Researcher: The target is a type II toxin-antitoxin system VapC family toxin from an Omnitrophica bacterium.

Target sequence: MSGTSLLLDTNVAIDFLAGEEGAVSFLNDALKKESVIAVSQITRIELLSYPDISDEEQNKVKSFLDGIEVILITEEVEARAIEIRRRNRLKLPDALILATAIACESTLVSNDSQLIRADIPGATVMKIGQG

Starting nanobody, numbered sequentially along the chain: QVQLQESGGGLVQAGGSLRLSCVASGRTLSNQAMVWFRQAPGKERKFVAAIFVFLTFYAESVKGRFTISRDNAKNTVHLQMNSLKPEDTAVYYCHSQINKNRLSYWGKGTQVTVSS

The predicted pose of the binder on its target:
């Protein structure tokens, strides 16, 4: 089966970097399926600004970000985030990440029940373990 | 643009070893997910091994026999193939996630033939 375009939310990226088995197994399966993996610019900011990060952990974050696509906040992403926030009570980072997924036609990978339940038009959200 | 070029294939007797290389040009591939796939005649392309940042992954059929590694100084990914079996006979392809819109970038492949 052909892979899909996947956008990881920040917590999934953190779980992967921490070596959580579910996240690592999910990413392994994505690689086997030739999926395209990305994160939003918001996720890059959150990962690099994580408090009390050790030098070793920071190097892992930088290596991870260098190894994938980071999708910038474009005018389209901004417009979609505005629309999302007008209709939903999502925090700005969540709205931007979801808007990024919609704009780049990617499936958002998240275990956040608020994002999963939001059911935003044009968005596809996948929980770890689905697929 | 990025181009991938595989090398190191050839004819080897069962039990032998080969080392495949995939050299990238056009941009640095350090830390990017690099995947080896193989395709036997008349069969679908199958996953062999992947390296992503600090992790390596292997198909069950090659675990313990194949080792994927990366040489960032030479912008090269290697696949060390030991204890080769006739079943490993295939064209081996190097693959990277380079382009948006589900376009993937593939090398042209290198033939590995394992004789009994």
């Amino acid at each position: 089966m052909s892979g899909t375009s996947l956008l990881l939310d920040t917590n999934v990226a953190i779980d992967f970097l921490a070596g959580e088995e579910g996240a690592v197994s999910f990413l392994n399966d994505a690689l086997k399926k030739e999926s395209v993996i990305a994160v939003s610019q918001i996720t890059r900011i959150e990962l690099l600004s994580y408090p009390d990060i050790s030098d070793e952990e920071q190097n892992k974050v930088k290596s991870f970000l260098d190894g994938i696509e980071v999708i910038l906040i474009t005018e389209e992403v901004e417009a979609r985030a505005i629309e999302i926030r007008r209709r939903n009570r999502l925090k700005l980072p969540d709205a931007l990440i979801l808007a990024t997924a919609i704009a780049c036609e990617s499936t958002l990978v998240s275990n956040d029940s608020q994002l999963i339940r939001a059911d935003i038009p044009g968005a596809t959200v996948m929980k770890i373990g689905q697929g | 643009q990025v181009q991938l070029q595989e090398s190191g294939g050839g004819l080897v007797q069962a039990g032998g070893s080969l080392r495949l290389s995939c050299v990238a040009s056009g941009r640095t591939l350090s830390n990017q997910a690099m995947v080896w796939f193989r395709q036997a005649p008349g069969k679908e392309r199958k996953f062999v091994a992947a390296i992503f940042v600090f992790l390596t992954f292997y198909a069950e059929s090659v675990k313990g026999r194949f080792t994927i590694s990366r040489d960032n100084a030479k912008n090269t990914v290697h696949l060390q193939m030991n204890s080769l079996k006739p079943e490993d006979t295939a064209v081996y392809y190097c693959h990277s996630q380079i382009n948006k819109n589900r376009l993937s970038y593939w090398g042209k492949g290198t033939q590995v033939t394992v004789s009994s």

Modeller: All the structures and binding outcomes here come from computation, and none from measurement.

Researcher: The first mutant changes the binder's valine 53 to leucine. In CDR2, the valine rests against the target's Ser63 and Phe64. In which direction does this push binding?

Modeller: Upward, by prediction, so this mutant becomes the incumbent. Leucine keeps those contacts and also reaches the target's Phe16. Its extra carbon probably fills space beside the aromatic rings.

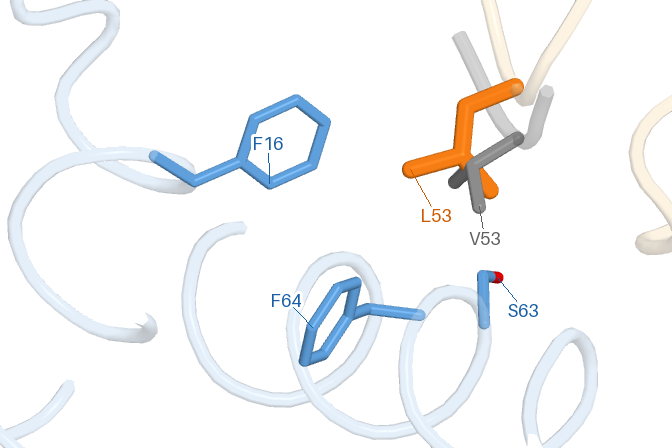
Valine 53 to leucine near Phe16, Ser63 and Phe64, with the old side chain gray, the new one orange and target residues blue. Dashes in these pictures mark polar contacts in a single prediction; only those that persist from model to model count as bonds in the text.

Researcher: That leucine touches the target's Phe16, Ser63 and Phe64. Is it true that leucine 53 to methionine would leave binding unaffected?

Modeller: Yes, predicted binding is essentially unaffected, and leucine stays. Methionine keeps the target's Phe64 but trades Phe16 and Ser63 for Lys60. Either of these longer hydrophobic side chains seems to serve.

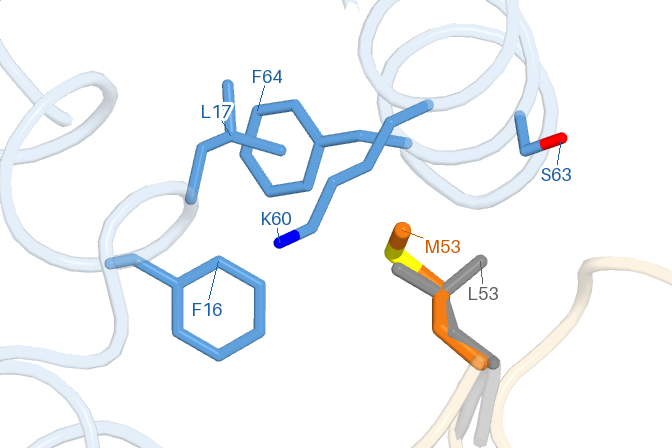
Leucine 53 to methionine, with the target's Phe16, Lys60, Ser63 and Phe64.

Researcher: The binder's Phe57, in CDR2, lies against the target's Val24, Asn28 and Leu31. Its Arg102, in CDR3, forms a salt bridge with the target's Glu69, hydrogen bonds to Ser106 and the backbones of Glu69 and Cys104, and touches Val36. What does phenylalanine 57 to tyrosine, with arginine 102 to phenylalanine, do to binding?

Modeller: It greatly weakens predicted binding, and the binder cannot be placed reliably. Phenylalanine lacks arginine's charge and hydrogen-bonding groups, while tyrosine brings a hydroxyl to a largely hydrophobic patch. Either could be responsible.

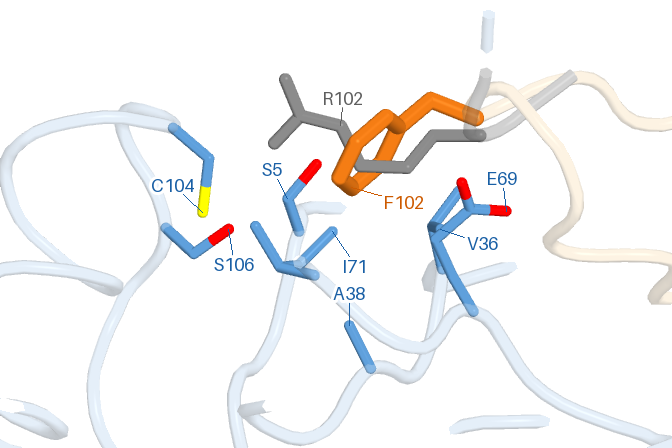
Arginine 102 to phenylalanine, with the target's Val36, Glu69, Cys104 and Ser106.

Researcher: The next mutant combines asparagine 31 to tyrosine and phenylalanine 52 to tyrosine. The binder's Asn31, in CDR1, touches the target's Ser63 and hydrogen bonds to Asp66; its Phe52, in CDR2, meets the target's Phe16, Leu27 and Phe64. Upgrade or downgrade?

Modeller: A large predicted downgrade, with no dependable binding geometry. A ring may be too bulky at 31, or a hydroxyl costly to bury at 52. This mutant cannot separate the two.

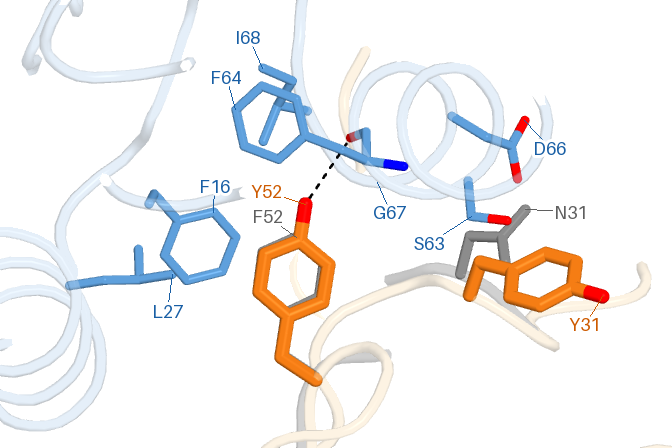
Asparagine 31 to tyrosine and phenylalanine 52 to tyrosine, with the target's Phe16, Leu27, Ser63, Phe64 and Asp66.

Researcher: The binder's Ala50, in CDR2, only grazes the target's Leu31. Which way does alanine 50 to serine push binding?

Modeller: Downward, in the prediction, and the binder's placement becomes uncertain. Serine is hardly larger, but its hydroxyl may find no partner beside the target's leucine.

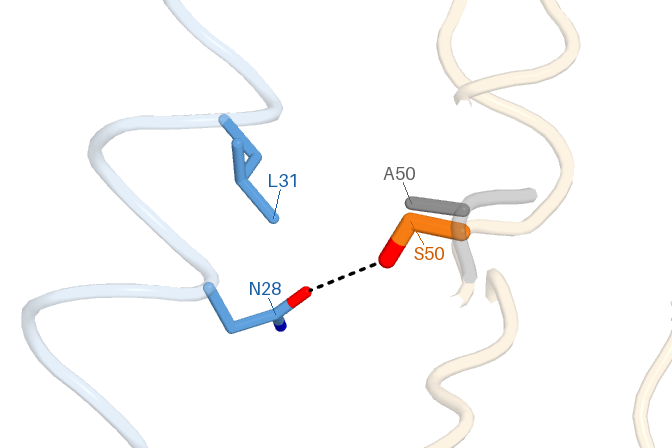
Alanine 50 to serine, with the target's Asn28 and Leu31.

Researcher: At that same light contact with the target's Leu31, would alanine 50 to leucine leave binding unaffected?

Modeller: No, predicted binding drops sharply, with no trustworthy arrangement of the complex. Leucine is hydrophobic but probably too big. Together with serine, this suggests a tight spot for a small, nonpolar residue.

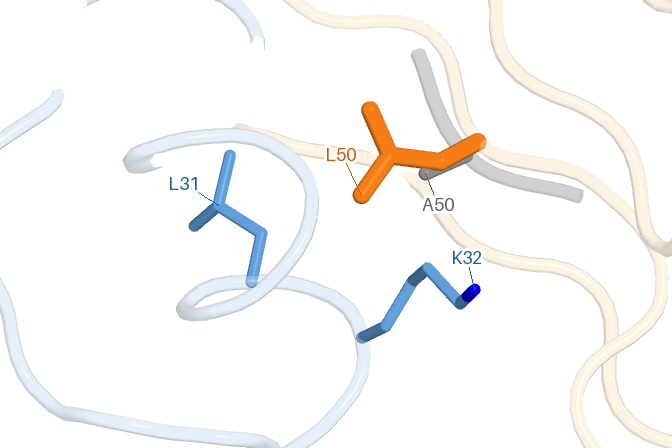
Alanine 50 to leucine, with the target's Leu31 and Lys32.

Researcher: The binder's Phe52 meets the target's Phe16, Leu27 and Phe64, while its Ser104, in CDR3, has no consistent contact. What does phenylalanine 52 to methionine, with serine 104 to threonine, do to binding?

Modeller: Nothing notable; predicted binding holds steady and the incumbent stays. Methionine retains the target's Phe16 and Phe64 and swaps Leu27 for Leu31, while threonine brushes Val36. The binder's Asn99 loses a hydrogen bond to the target's Ile68 backbone. A sizeable hydrophobic side chain at 52 appears adequate without a ring, at least in this pairing.

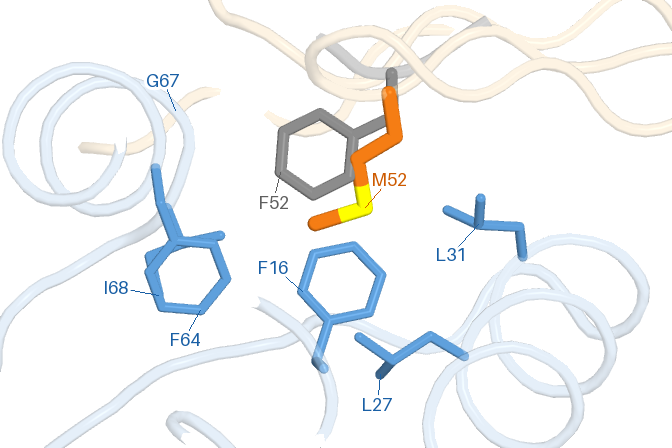
Phenylalanine 52 to methionine, with the target's Phe16, Leu27, Leu31 and Phe64.

Researcher: The binder's Asn31 sits against the target's Ser63 and hydrogen bonds to Asp66. Is asparagine 31 to aspartate an upgrade or a downgrade?

Modeller: A steep downgrade in modelled binding, leaving no reliable docked position. The shape is almost unchanged, so the likely cause is replacing a hydrogen-bond donor with a negative charge beside the target's own aspartate.

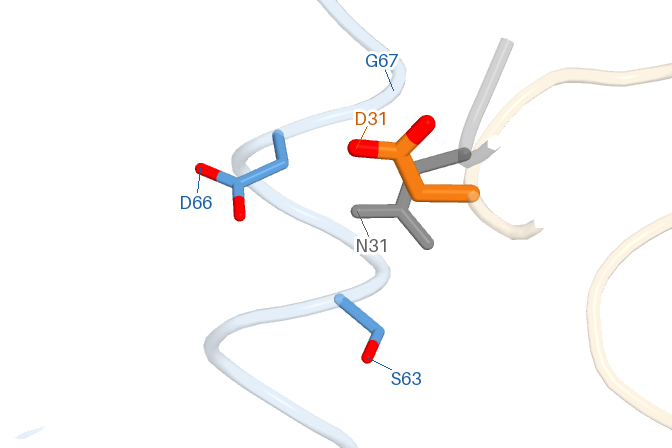
Asparagine 31 to aspartate, with the target's Ser63, Asp66 and Gly67.

Researcher: The binder's Leu103, in CDR3, just brushes the target's Met1. In which direction does leucine 103 to valine push binding?

Modeller: Nowhere; predicted binding stays put, and leucine is kept. Valine has no consistent target contact, so that glancing touch probably contributes little.

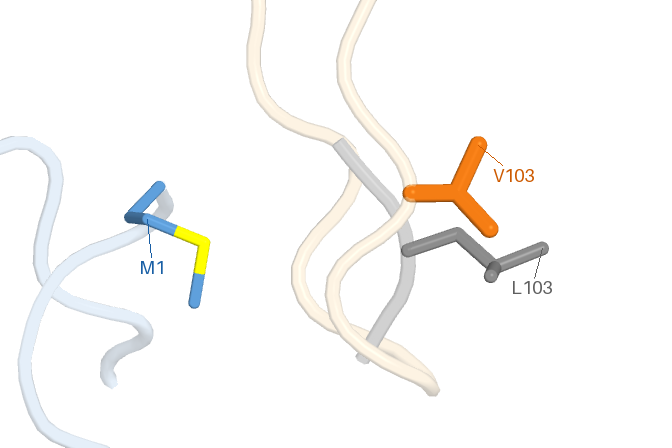
Leucine 103 to valine, with the target's Met1.

Researcher: The binder's Gln97, in CDR3, hydrogen bonds to the backbone of the target's Ser35. Is it true that glutamine 97 to tryptophan would leave binding unaffected?

Modeller: No, binding is expected to fall a long way, and the complex has no clear geometry. The rigid double ring probably crowds this target loop and cannot reproduce the slender amide's hydrogen bond.

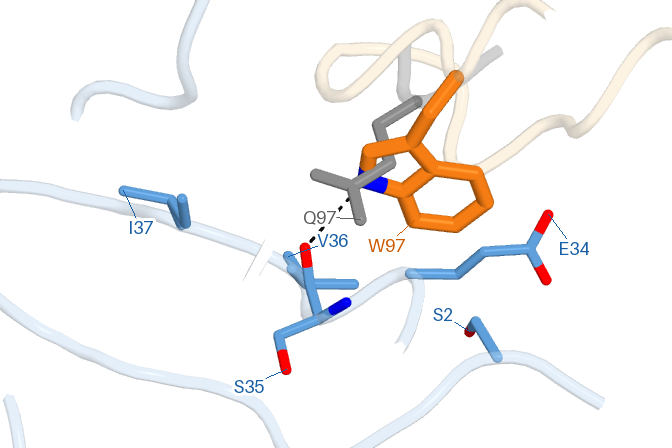
Glutamine 97 to tryptophan, with the target's Glu34, Ser35 and Val36.

Researcher: In CDR2, the binder's Leu55 contacts the target's Phe16 and Val24. What does leucine 55 to phenylalanine do to binding?

Modeller: It strengthens predicted binding, giving a new incumbent. The ring keeps both contacts and extends to the target's Gly19. Glycine has no side chain, which plausibly leaves room for a broad ring to cover more surface.

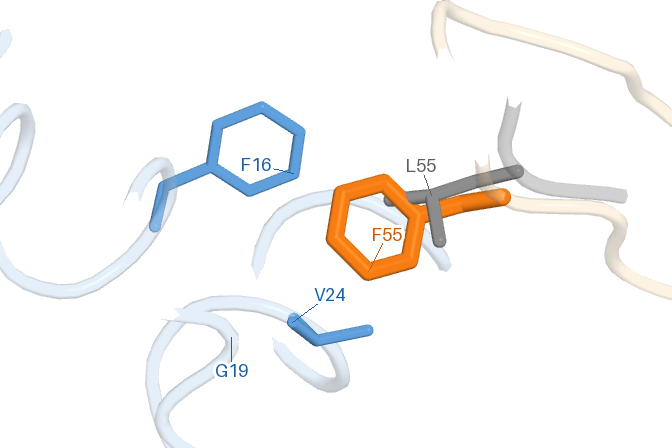
Leucine 55 to phenylalanine, with the target's Phe16, Gly19 and Val24.

Researcher: Next door, the binder's Phe54 leans on the target's Lys60. Is phenylalanine 54 to glutamate an upgrade or a downgrade?

Modeller: A predicted upgrade, and it is carried forward. Glutamate forms a salt bridge with that lysine, which probably suits a charged partner better than a ring. Elsewhere, the binder's Asn31 gains a hydrogen bond to the target's Ser63, its Arg102 gains contact with Val36, and its Leu53 loses touch with Phe16.

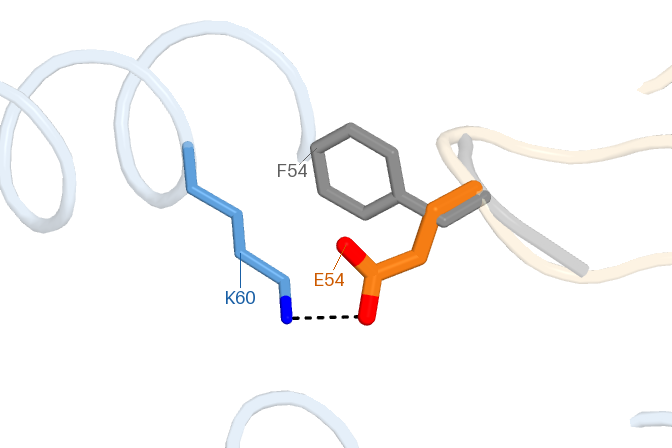
Phenylalanine 54 to glutamate, with the target's Lys60.

Researcher: The binder's Phe57 covers the target's Val24, Asn28 and Leu31. Which way does phenylalanine 57 to glutamate push binding?

Modeller: Far downward, as modelled. Glutamate keeps the target's Asn28 and forms a salt bridge with Lys32, and the binder's Leu53 regains Phe16. But the contacts with the target's Val24 and Leu31 disappear. Here a charge pair apparently cannot repay the lost hydrophobic contact.

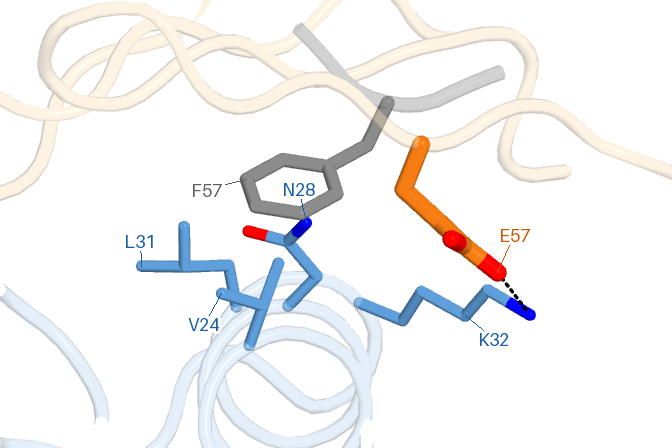
Phenylalanine 57 to glutamate, with the target's Val24, Asn28, Leu31 and Lys32.

Researcher: The binder's Phe52 now contacts the target's Phe16, Leu27, Phe64, Gly67 and Ile68, and its Phe55 meets Phe16, Gly19 and Val24. Would phenylalanine 52 to threonine, with phenylalanine 55 to leucine, leave binding unaffected?

Modeller: No, predicted binding drops heavily, and no placement is convincing. Returning to leucine reverses an earlier gain, but designs with Leu55 still docked. I therefore suspect that small, polar threonine also leaves a hydrophobic hollow unfilled, though no mutant isolates it.

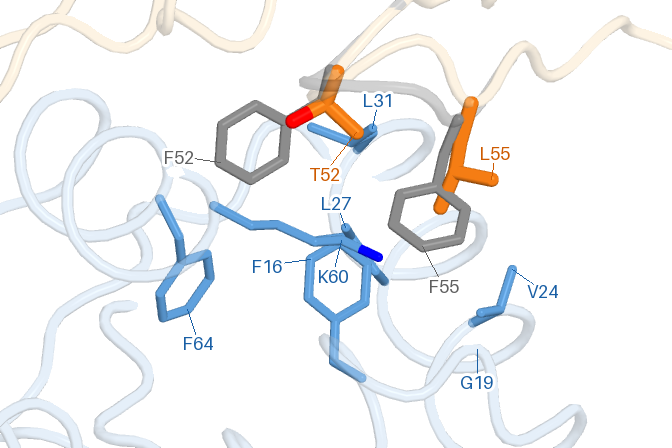
Phenylalanine 52 to threonine and phenylalanine 55 to leucine, with the target's Phe16, Val24, Leu27 and Phe64.

Researcher: In CDR1, the binder's Leu29 has no consistent target contact, and its Ala33 skims the target's Leu31. What does leucine 29 to isoleucine, with alanine 33 to proline, do to binding?

Modeller: It strengthens computed binding, and both changes join the incumbent. Proline nestles against the target's Leu31 and Gly67, while isoleucine still makes no steady contact. The binder's Ala50 settles onto the target's Leu31, and its Arg102 onto Cys104. Proline may fill a gap and stiffen the loop, but isoleucine could help shape it, so neither gets sole credit.

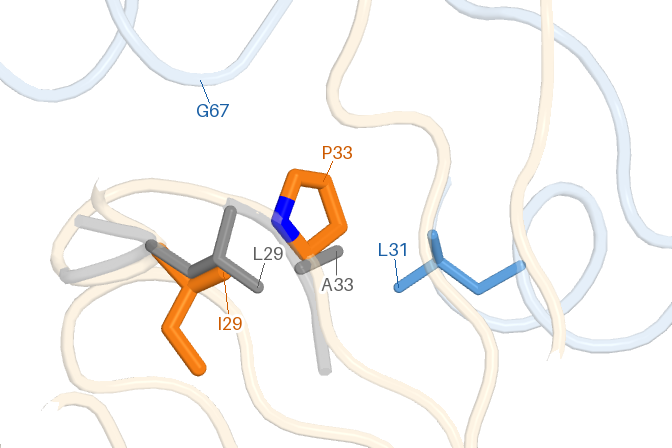
Leucine 29 to isoleucine and alanine 33 to proline, with the target's Leu31 and Gly67.

Researcher: That proline meets the target's Leu31 and Gly67, and the binder's His95, in CDR3, rests on the target's Glu34. Is proline 33 to tyrosine, with histidine 95 to serine, an upgrade or a downgrade?

Modeller: A major predicted downgrade. Tyrosine keeps the target's Leu31 and hydrogen bonds to Asn28, but serine loses Glu34 and the binder shifts. Its Phe52 gains the target's Leu31, while its Asn31 and Gln32 lose hydrogen bonds to Asp66 and its Phe37 leaves Glu34. Added bulk at 33, lost support at 95, or both could explain this.

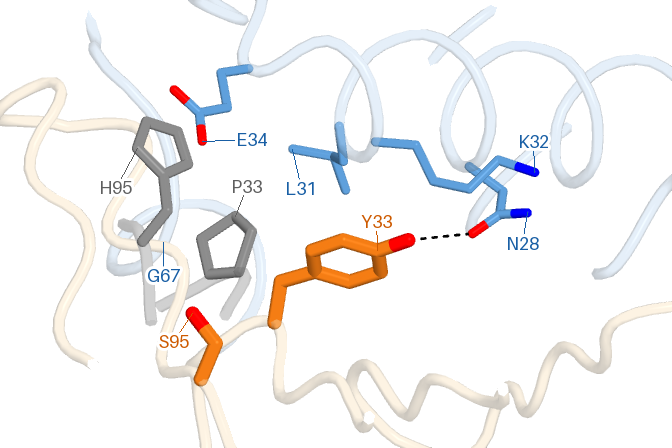
Proline 33 to tyrosine and histidine 95 to serine, with the target's Asn28, Leu31, Glu34 and Gly67.

Researcher: In CDR1, the binder's Asn31 touches the target's Ser63 and hydrogen bonds to Asp66, and its Val35 lightly touches the target's Leu31. In which direction does asparagine 31 to aspartate, with valine 35 to isoleucine, push binding?

Modeller: Downward, by prediction. Aspartate hydrogen bonds to the target's Ser63 but puts its negative charge close to Asp66. Isoleucine sits more firmly on the target's Leu31, while the binder's Ala50 loses that contact, and its Gln97 and Arg102 lose hydrogen bonds to the target's Ser35 and Cys104 backbones. Repulsion fits the earlier aspartate result, though isoleucine's share is unknown.

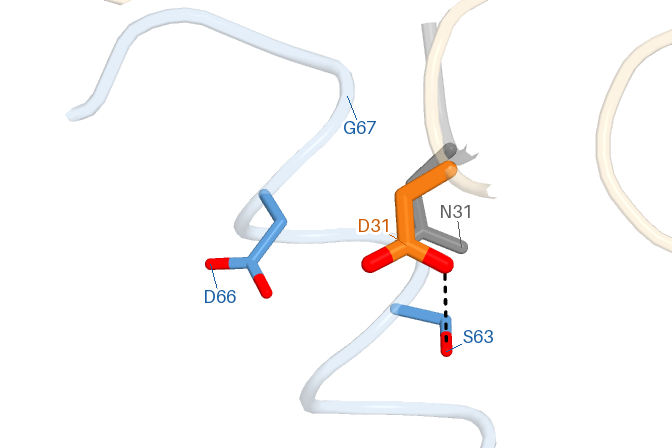
Asparagine 31 to aspartate, with the target's Ser63, Asp66 and Gly67.

Researcher: Which design is best overall?

Modeller: The incumbent carrying Ile29, Pro33, Leu53, Glu54 and Phe55. It is predicted to bind far better than the start, with a confidently modelled interface.

Final sequence: QVQLQESGGGLVQAGGSLRLSCVASGRTISNQPMVWFRQAPGKERKFVAAIFLEFTFYAESVKGRFTISRDNAKNTVHLQMNSLKPEDTAVYYCHSQINKNRLSYWGKGTQVTVSS

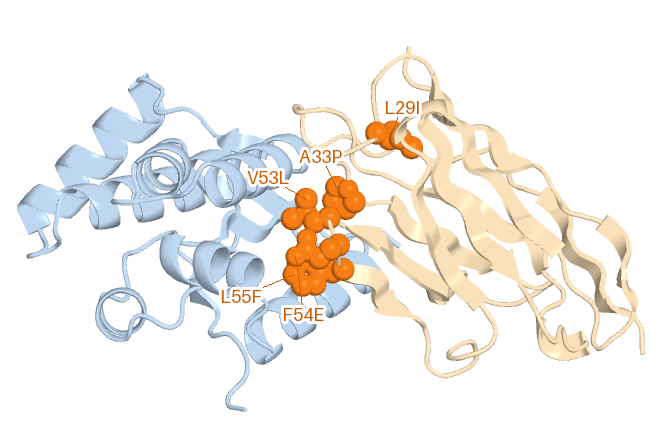
The final complex, with the target pale blue, the binder pale orange and side chains that differ from the start as orange spheres.

Researcher: What does this target want from a binder?

Modeller: The predictions favor a hydrophobic CDR2 over the target's helices, around Phe16, Val24, Leu31 and Phe64. On the binder, that means phenylalanine or perhaps methionine at 52, leucine or methionine at 53, phenylalanine at 55 and 57, and a small alanine at 50. Pro33, introduced together with Ile29, adds to this contact.

Around that patch, they favor matched polar partners: the binder's Glu54 for the target's Lys60, its neutral Asn31 for Asp66, and its Gln97 for the backbone of Glu34 and Ser35. The binder's Arg102, finally hydrogen bonded to the target's Ser5 and Cys104, and its His95, beside Glu34, look worth keeping, though neither was changed alone. Its framework residues Phe37 and Trp106 also meet the target's Glu34, and its Phe47 meets Lys32.

The predictions disfavor a negative charge at binder position 31, bulk at 50 or 97, a hydroxyl at 50, and trading the ring at 57 for a salt bridge.